The target is a thioredoxin family protein from Sutterella. The site combines a largely hydrophobic face of its N-terminal helix with a neighbouring short helix, where a tyrosine and a leucine lie among acidic residues.

Target sequence: MSDSRAILELTRRIASGSPVFLFFSGSWCGACRAMKPLFLSAAKNHSARAEFAVADIEEATYLAADCGVSSLPAIVFFKGGEDVDMLAGRFAAGELEAFITRMLA

Starting design, a helical minibinder of 77 residues: RKEKIAFLILEALLVLFKKAGPEEAFEFLKALGFKSLEKAKEFLKENLPDNEEARKEAEEVLDKIGEELDEIKKKNQ

Co-folded model of the target and the binder:
């Protein structure tokens, strides 16, 4: 069950134009389970500079499709209320760090 | 341009209404600054793209939220 406070916070952050990394996940996705700890660890290290959130793809189908998400997991970066770029599939911790650094530069 | 925001709001409404009910869905809209269900409906109609299914779903969920809120008010007098 999605937390209504988390949903509101995510919506407000994206709507305000704040930088947001959104990790799209699915319940059957083994790669998502493997990559999620890396995402959450990076969120801790970068929380002062951006919002990090996880979305269930089944609860965000329209948004994911509009962002061009075609495979899971996918991390979409939002800024100014628009999707900017994406990191999709399996990734190493260094790849995730490079993506975050590039998006926030 | 508010297309992504409109999709995000629609999907949040669908989740909140299904899992938490019409009162929580309406509180979400009020927290975002919508003064009424009608204002939220206008916003979604204007800002969803050429996606007939999404626009129809937005209208239907907001109508259902309103109907259930009215039923709650009738129960409370």
């Amino acid at each position: 069950m999605s937390d209504s406070r988390a949903i509101l916070e995510l919506t407000r952050r994206i709507a305000s134009g704040s930088p947001v990394f959104l990790f799209f996940s699915g319940s059957w996705c083994g790669a998502c389970r493997a990559m999620k700890p890396l995402f959450l660890s990076a969120a801790k290290n970068h929380s002062a500079r951006a919002e990090f959130a996880v979305a269930d793809i089944e609860e965000a189908t329209y948004l994911a499709a509009d962002c061009g998400v075609s495979s899971l997991p996918a991390i979409v970066f939002f800024k100014g209320g628009e999707d900017v770029d994406m990191l999709a599939g399996r990734f190493a911790a260094g790849e995730l760090e490079a993506f975050i650094t590039r998006m926030l530069a | 341009r508010k297309e992504k925001i409109a999709f995000l709001i629609l999907e949040a409404l669908l989740v909140l209404f299904k899992k938490a009910g019409p009162e929580e869905a309406f509180e979400f809209l009020k927290a975002l600054g919508f003064k009424s269900l009608e204002k939220a409906k206008e916003f979604l109609k204007e800002n969803l793209p050429d996606n007939e299914e999404a626009r129809k779903e937005a209208e239907e969920v907001l109508d259902k939220i309103g109907e259930e809120l009215d039923e709650i008010k009738k129960k409370n007098q």

Every structure and verdict here reflects how a prediction model sees the interface, and none comes from an experiment. Each step mutates the reference, meaning the best design so far, and is judged against it.

The first step is K4A. Lys4, in the binder's first helix, lies against the target's Leu63 and Cys67 and forms salt bridges with Asp66 and Asp83. The mutant is inferior by the score. Ala4 touches only the target's Phe78, and losing the charge pairing is the likely cost.

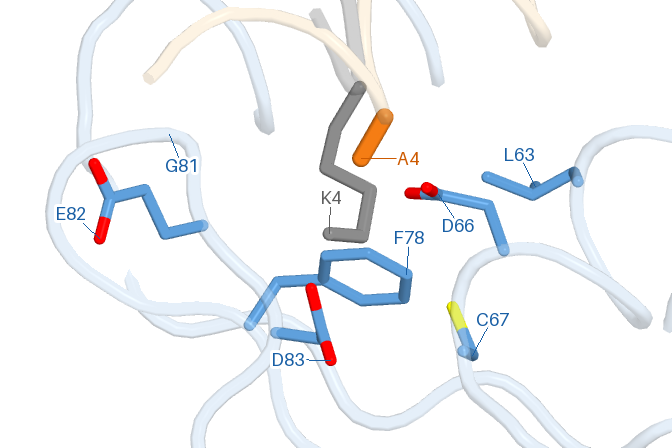
K4A, with the old side chain gray, the new one orange, and target residues including Asp66, Phe78 and Asp83 blue. The close-ups each come from a single predicted structure, whose polar contacts are dashed; the text counts only contacts that most of the models share.

L16D changes a first-helix leucine that rests on the target's Ser4 and Ile7. By the score it is far inferior. The binder can no longer be placed with confidence, probably because a carboxylate is expensive to desolvate against isoleucine.

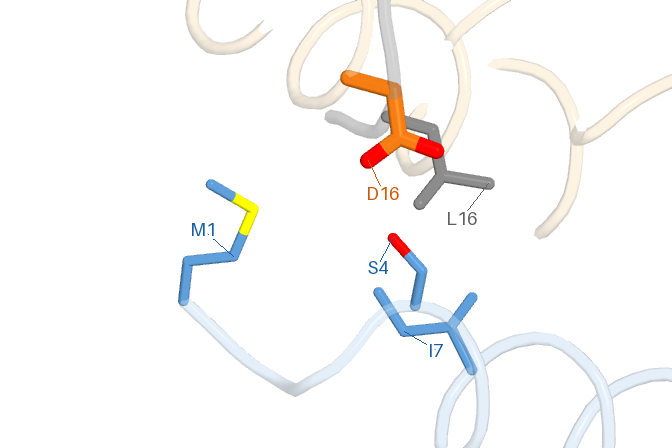
L16D beside the target's Met1, Ser4 and Ile7.

E3V replaces a first-helix glutamate lying close to the target's Asp66. This design is superior by the score and becomes the reference. Val3 only grazes Asp66, so the gain seems to come from relieving repulsion between like charges.

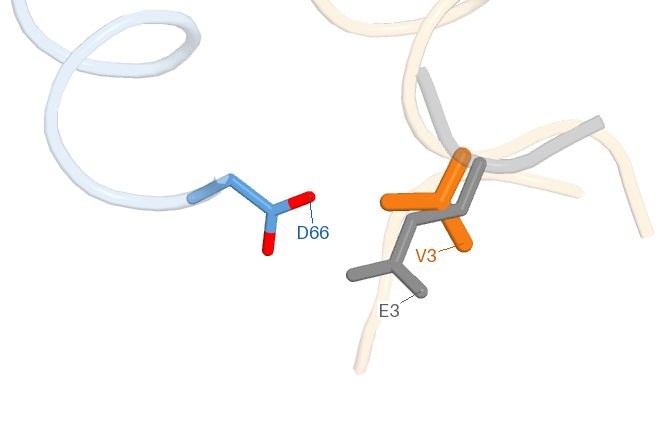
E3V with the target's Asp66.

Next comes E11N+A31S. In the first helix, Glu11 contacts the target's Ala60 and Tyr62 and hydrogen-bonds to the backbone of Thr61, Tyr62 and Leu63. In the second, Ala31 touches the target's Leu8 and makes a backbone hydrogen bond to Arg12. The pair proves far inferior, and no reliable binding mode emerges. Neutral asparagine may be a poor partner for the backbone amides at the start of the target's short helix, although the two mutations cannot be separated.

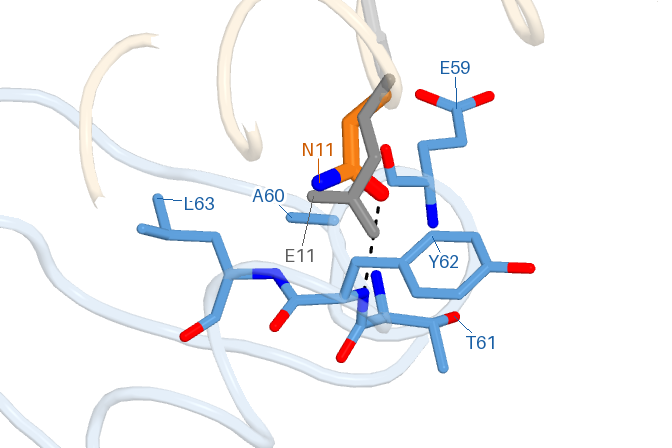
E11N against target residues Glu59 to Leu63.

L16K puts a positive charge in place of the leucine covering the target's Ser4 and Ile7. The result is far inferior to the reference. Lys16 hydrogen-bonds to Ser4 but leaves Ile7, and among other shifts the binder's Glu24 loses its own bond to Ser4. A hydrophobic contact has apparently been given up for a mere exchange of polar partners.

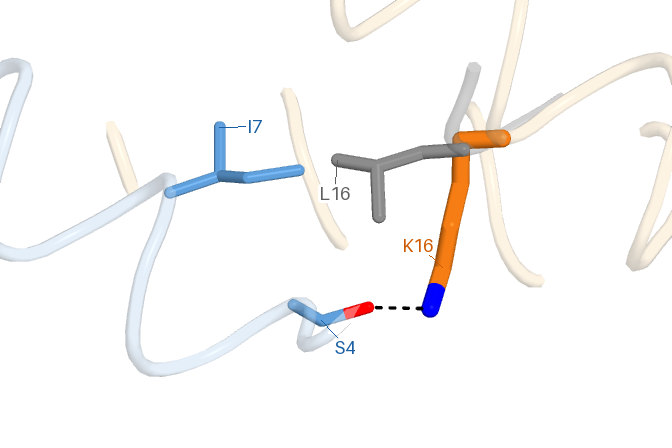
L16K with the target's Ser4 and Ile7.

I5V trims a first-helix residue that touches the target's Ala15. The score is essentially unchanged, and the reference keeps isoleucine. Val5 meets both Ile14 and Ala15 of the target, which suggests that either branched side chain serves.

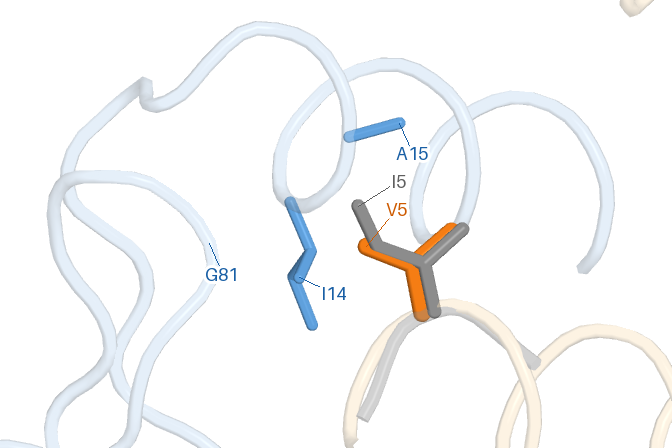
I5V near the target's Ile14 and Ala15.

L16T+N51L alters the leucine over the target's Ser4 and Ile7, along with a loop asparagine that brushes its Tyr62. The score puts this design far below the reference. Leu51 settles against Tyr62, but Thr16 holds no lasting contact, and the binder's Glu24 and Phe28 each lose some packing. The earlier substitutions make position 16 the suspect, without clearing N51L.

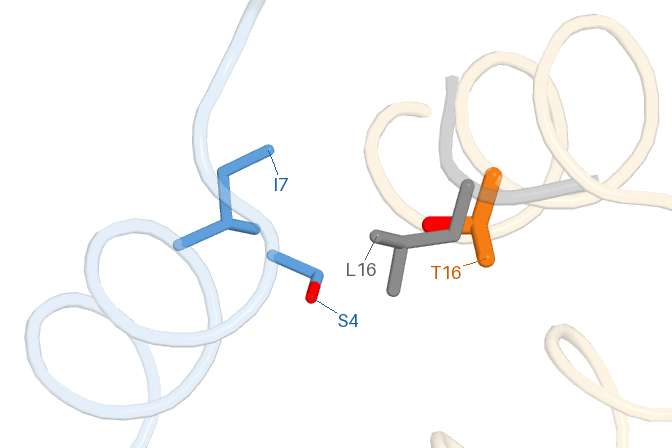
L16T facing the target's Ser4 and Ile7.

E57P falls in the binder's fourth helix, where Glu57 leans on the target's Tyr62 and hydrogen-bonds to it. This step is inferior by a wide margin. Pro57 still touches the tyrosine, but the hydrogen bond is gone, and the binder's Ala54 loses contact with that residue as Leu14 gains it. Proline may also distort the helix.

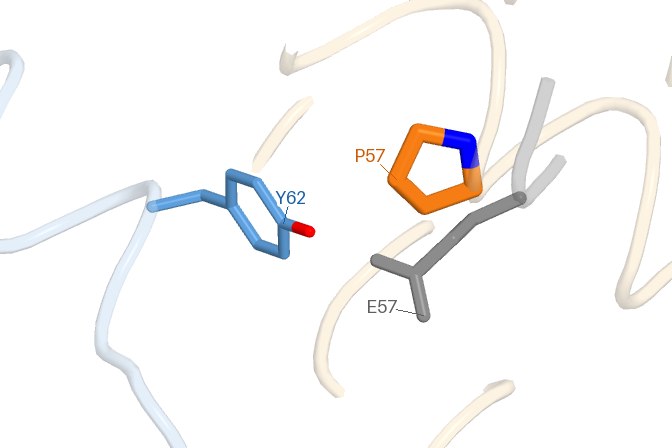
E57P with the target's Tyr62.

One turn earlier, E53Y replaces a glutamate that scarcely reaches the target's Tyr62. It scores level with the reference and is not kept. Tyr53 is just as marginal a contact, so the ring seems to add nothing.

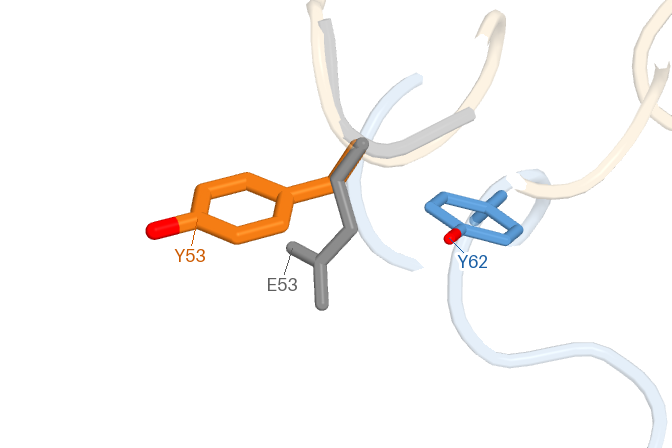
E53Y near the target's Tyr62.

K4E+E57L changes two polar contacts. In the current reference, Lys4 pairs with the target's Asp66, Glu82 and Asp83, while Glu57 bonds to its Tyr62. The double mutant is far inferior by the score, and its position on the target becomes uncertain. Glu4 would face an acidic cluster and Leu57 has no side-chain group to make the hydrogen bond, so either or both could be responsible.

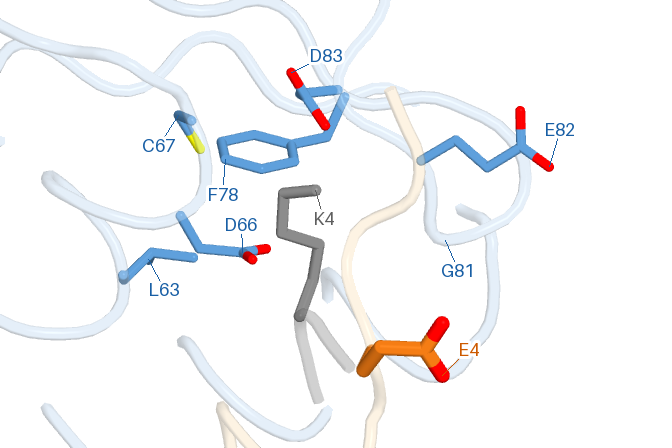
K4E among target residues including Asp66, Glu82 and Asp83.

F7N replaces a first-helix ring lying across the target's Tyr62, Leu63 and Asp66. It comes out far inferior, with no dependable placement of the binder. A small polar amide presumably cannot cover the nonpolar surface of the tyrosine and leucine.

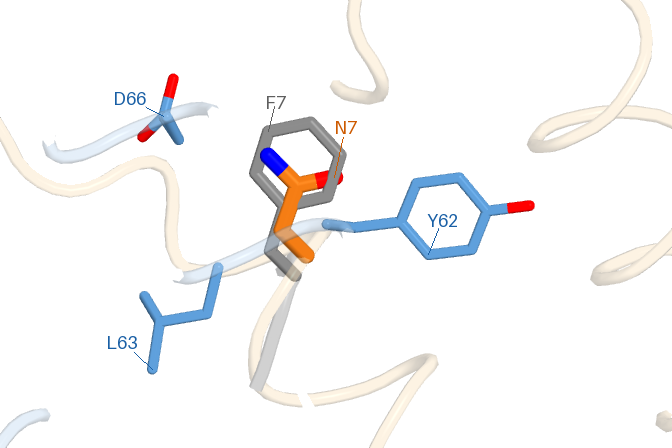
F7N with the target's Tyr62, Leu63 and Asp66.

E57W exchanges the glutamate bonded to the target's Tyr62 for a large aromatic residue. By the score, the design is greatly inferior. No well-defined complex is predicted. The indole may be too bulky, but the feature shared with proline and leucine here is the missing carboxylate.

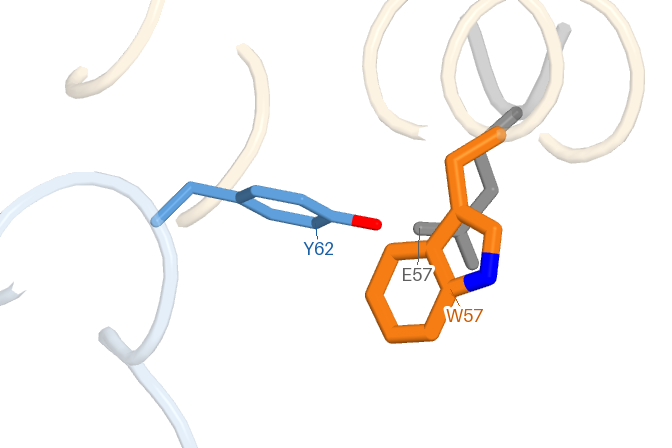
E57W beside the target's Tyr62.

V3A+V15G shrinks two first-helix valines: Val3 skims the target's Asp66, and Val15 sits against its Glu59. The combination is far inferior. Neither new residue keeps a stable target contact, and the binder's Phe28 parts from the target's Thr11. Glycine could cost both packing and helix stability, though its share is not isolated.

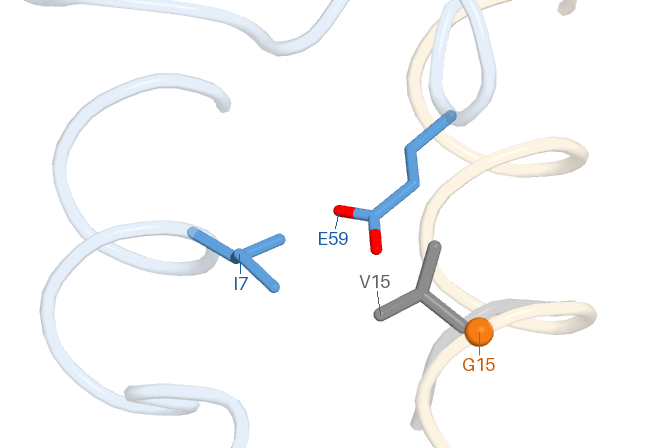
V15G with the target's Ile7 and Glu59.

F28L reduces a second-helix side chain that spans the target's Leu8 and Thr11. This one is inferior by the score. Leu28 retains only Leu8, and the binder's Glu24 loses its packing against the target's Ser4. The broader ring probably seats this helix better.

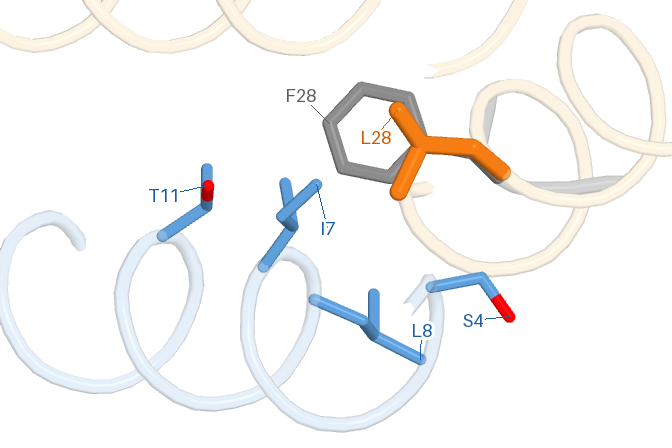
F28L over the target's Ser4, Ile7, Leu8 and Thr11.

I5V+F7L changes the isoleucine on the target's Ala15 and the phenylalanine on its Tyr62, Leu63 and Asp66. The pair is superior by the score, and both mutations join E3V in the reference. Leu7 keeps the ring's partners, Val5 adds the target's Ile14, and the binder's Glu53 now meets Tyr62, although Phe28 loses the target's Thr11. Since I5V alone was neutral, the gain likely depends on F7L, perhaps through a fit that the contacts do not reveal.

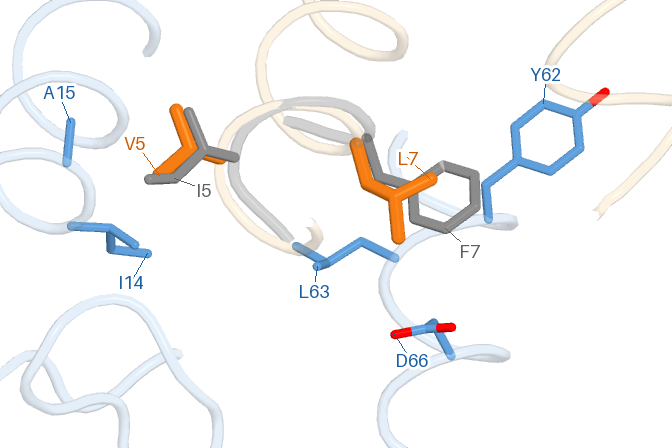
I5V+F7L with the target's Ile14, Ala15, Tyr62, Leu63 and Asp66.

E11D shortens the glutamate that touches the target's Ala60 and Tyr62 and bonds to the backbone from Thr61 to Leu63. The score rates it superior, and it is carried forward. Asp11 preserves all these contacts, and the binder's Leu14 now reaches Tyr62. The shorter side chain plausibly caps the target helix while drawing the binder closer.

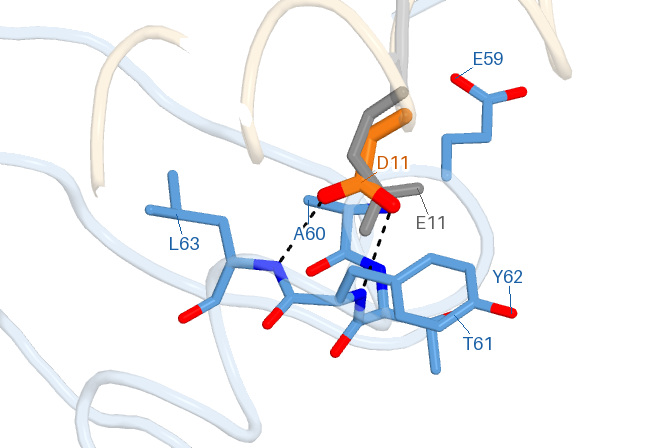
E11D against target residues Glu59 to Leu63.

The best design is therefore E3V+I5V+F7L+E11D, which is far superior to the start by the score and has a confidently predicted interface.

Final sequence: RKVKVALLILDALLVLFKKAGPEEAFEFLKALGFKSLEKAKEFLKENLPDNEEARKEAEEVLDKIGEELDEIKKKNQ

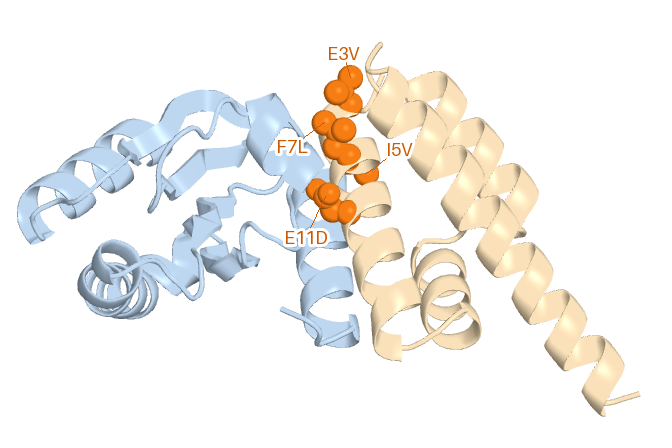
The final complex, with the target pale blue, the binder pale orange, and the side chains changed by E3V+I5V+F7L+E11D as orange spheres.

Against this target, the predictions favor a hydrophobic face held by polar anchors. Binder position 11 does best with a carboxylate, preferably aspartate, directed at the target backbone from Thr61 to Leu63. Lysine at 4 complements the target's Asp66, Glu82 and Asp83, and glutamate at 57 supplies a hydrogen bond to its Tyr62. For the hydrophobic face, the favored choices are leucine at 7 over the target's Tyr62 and Leu63, leucine at 16 on Ile7, and phenylalanine at 28 on Ile7 and Leu8. There is some freedom at binder position 5, which takes valine or isoleucine, and at 53, which takes glutamate or tyrosine.

The predictions argue against an acid at binder position 3, either charge at 16, a small polar residue at 7, alanine at 4, leucine at 28, and proline or tryptophan at 57. Glutamate at 4, asparagine at 11, glycine at 15, threonine at 16 and leucine at 57 also look unfavorable, though each appears only alongside another mutation.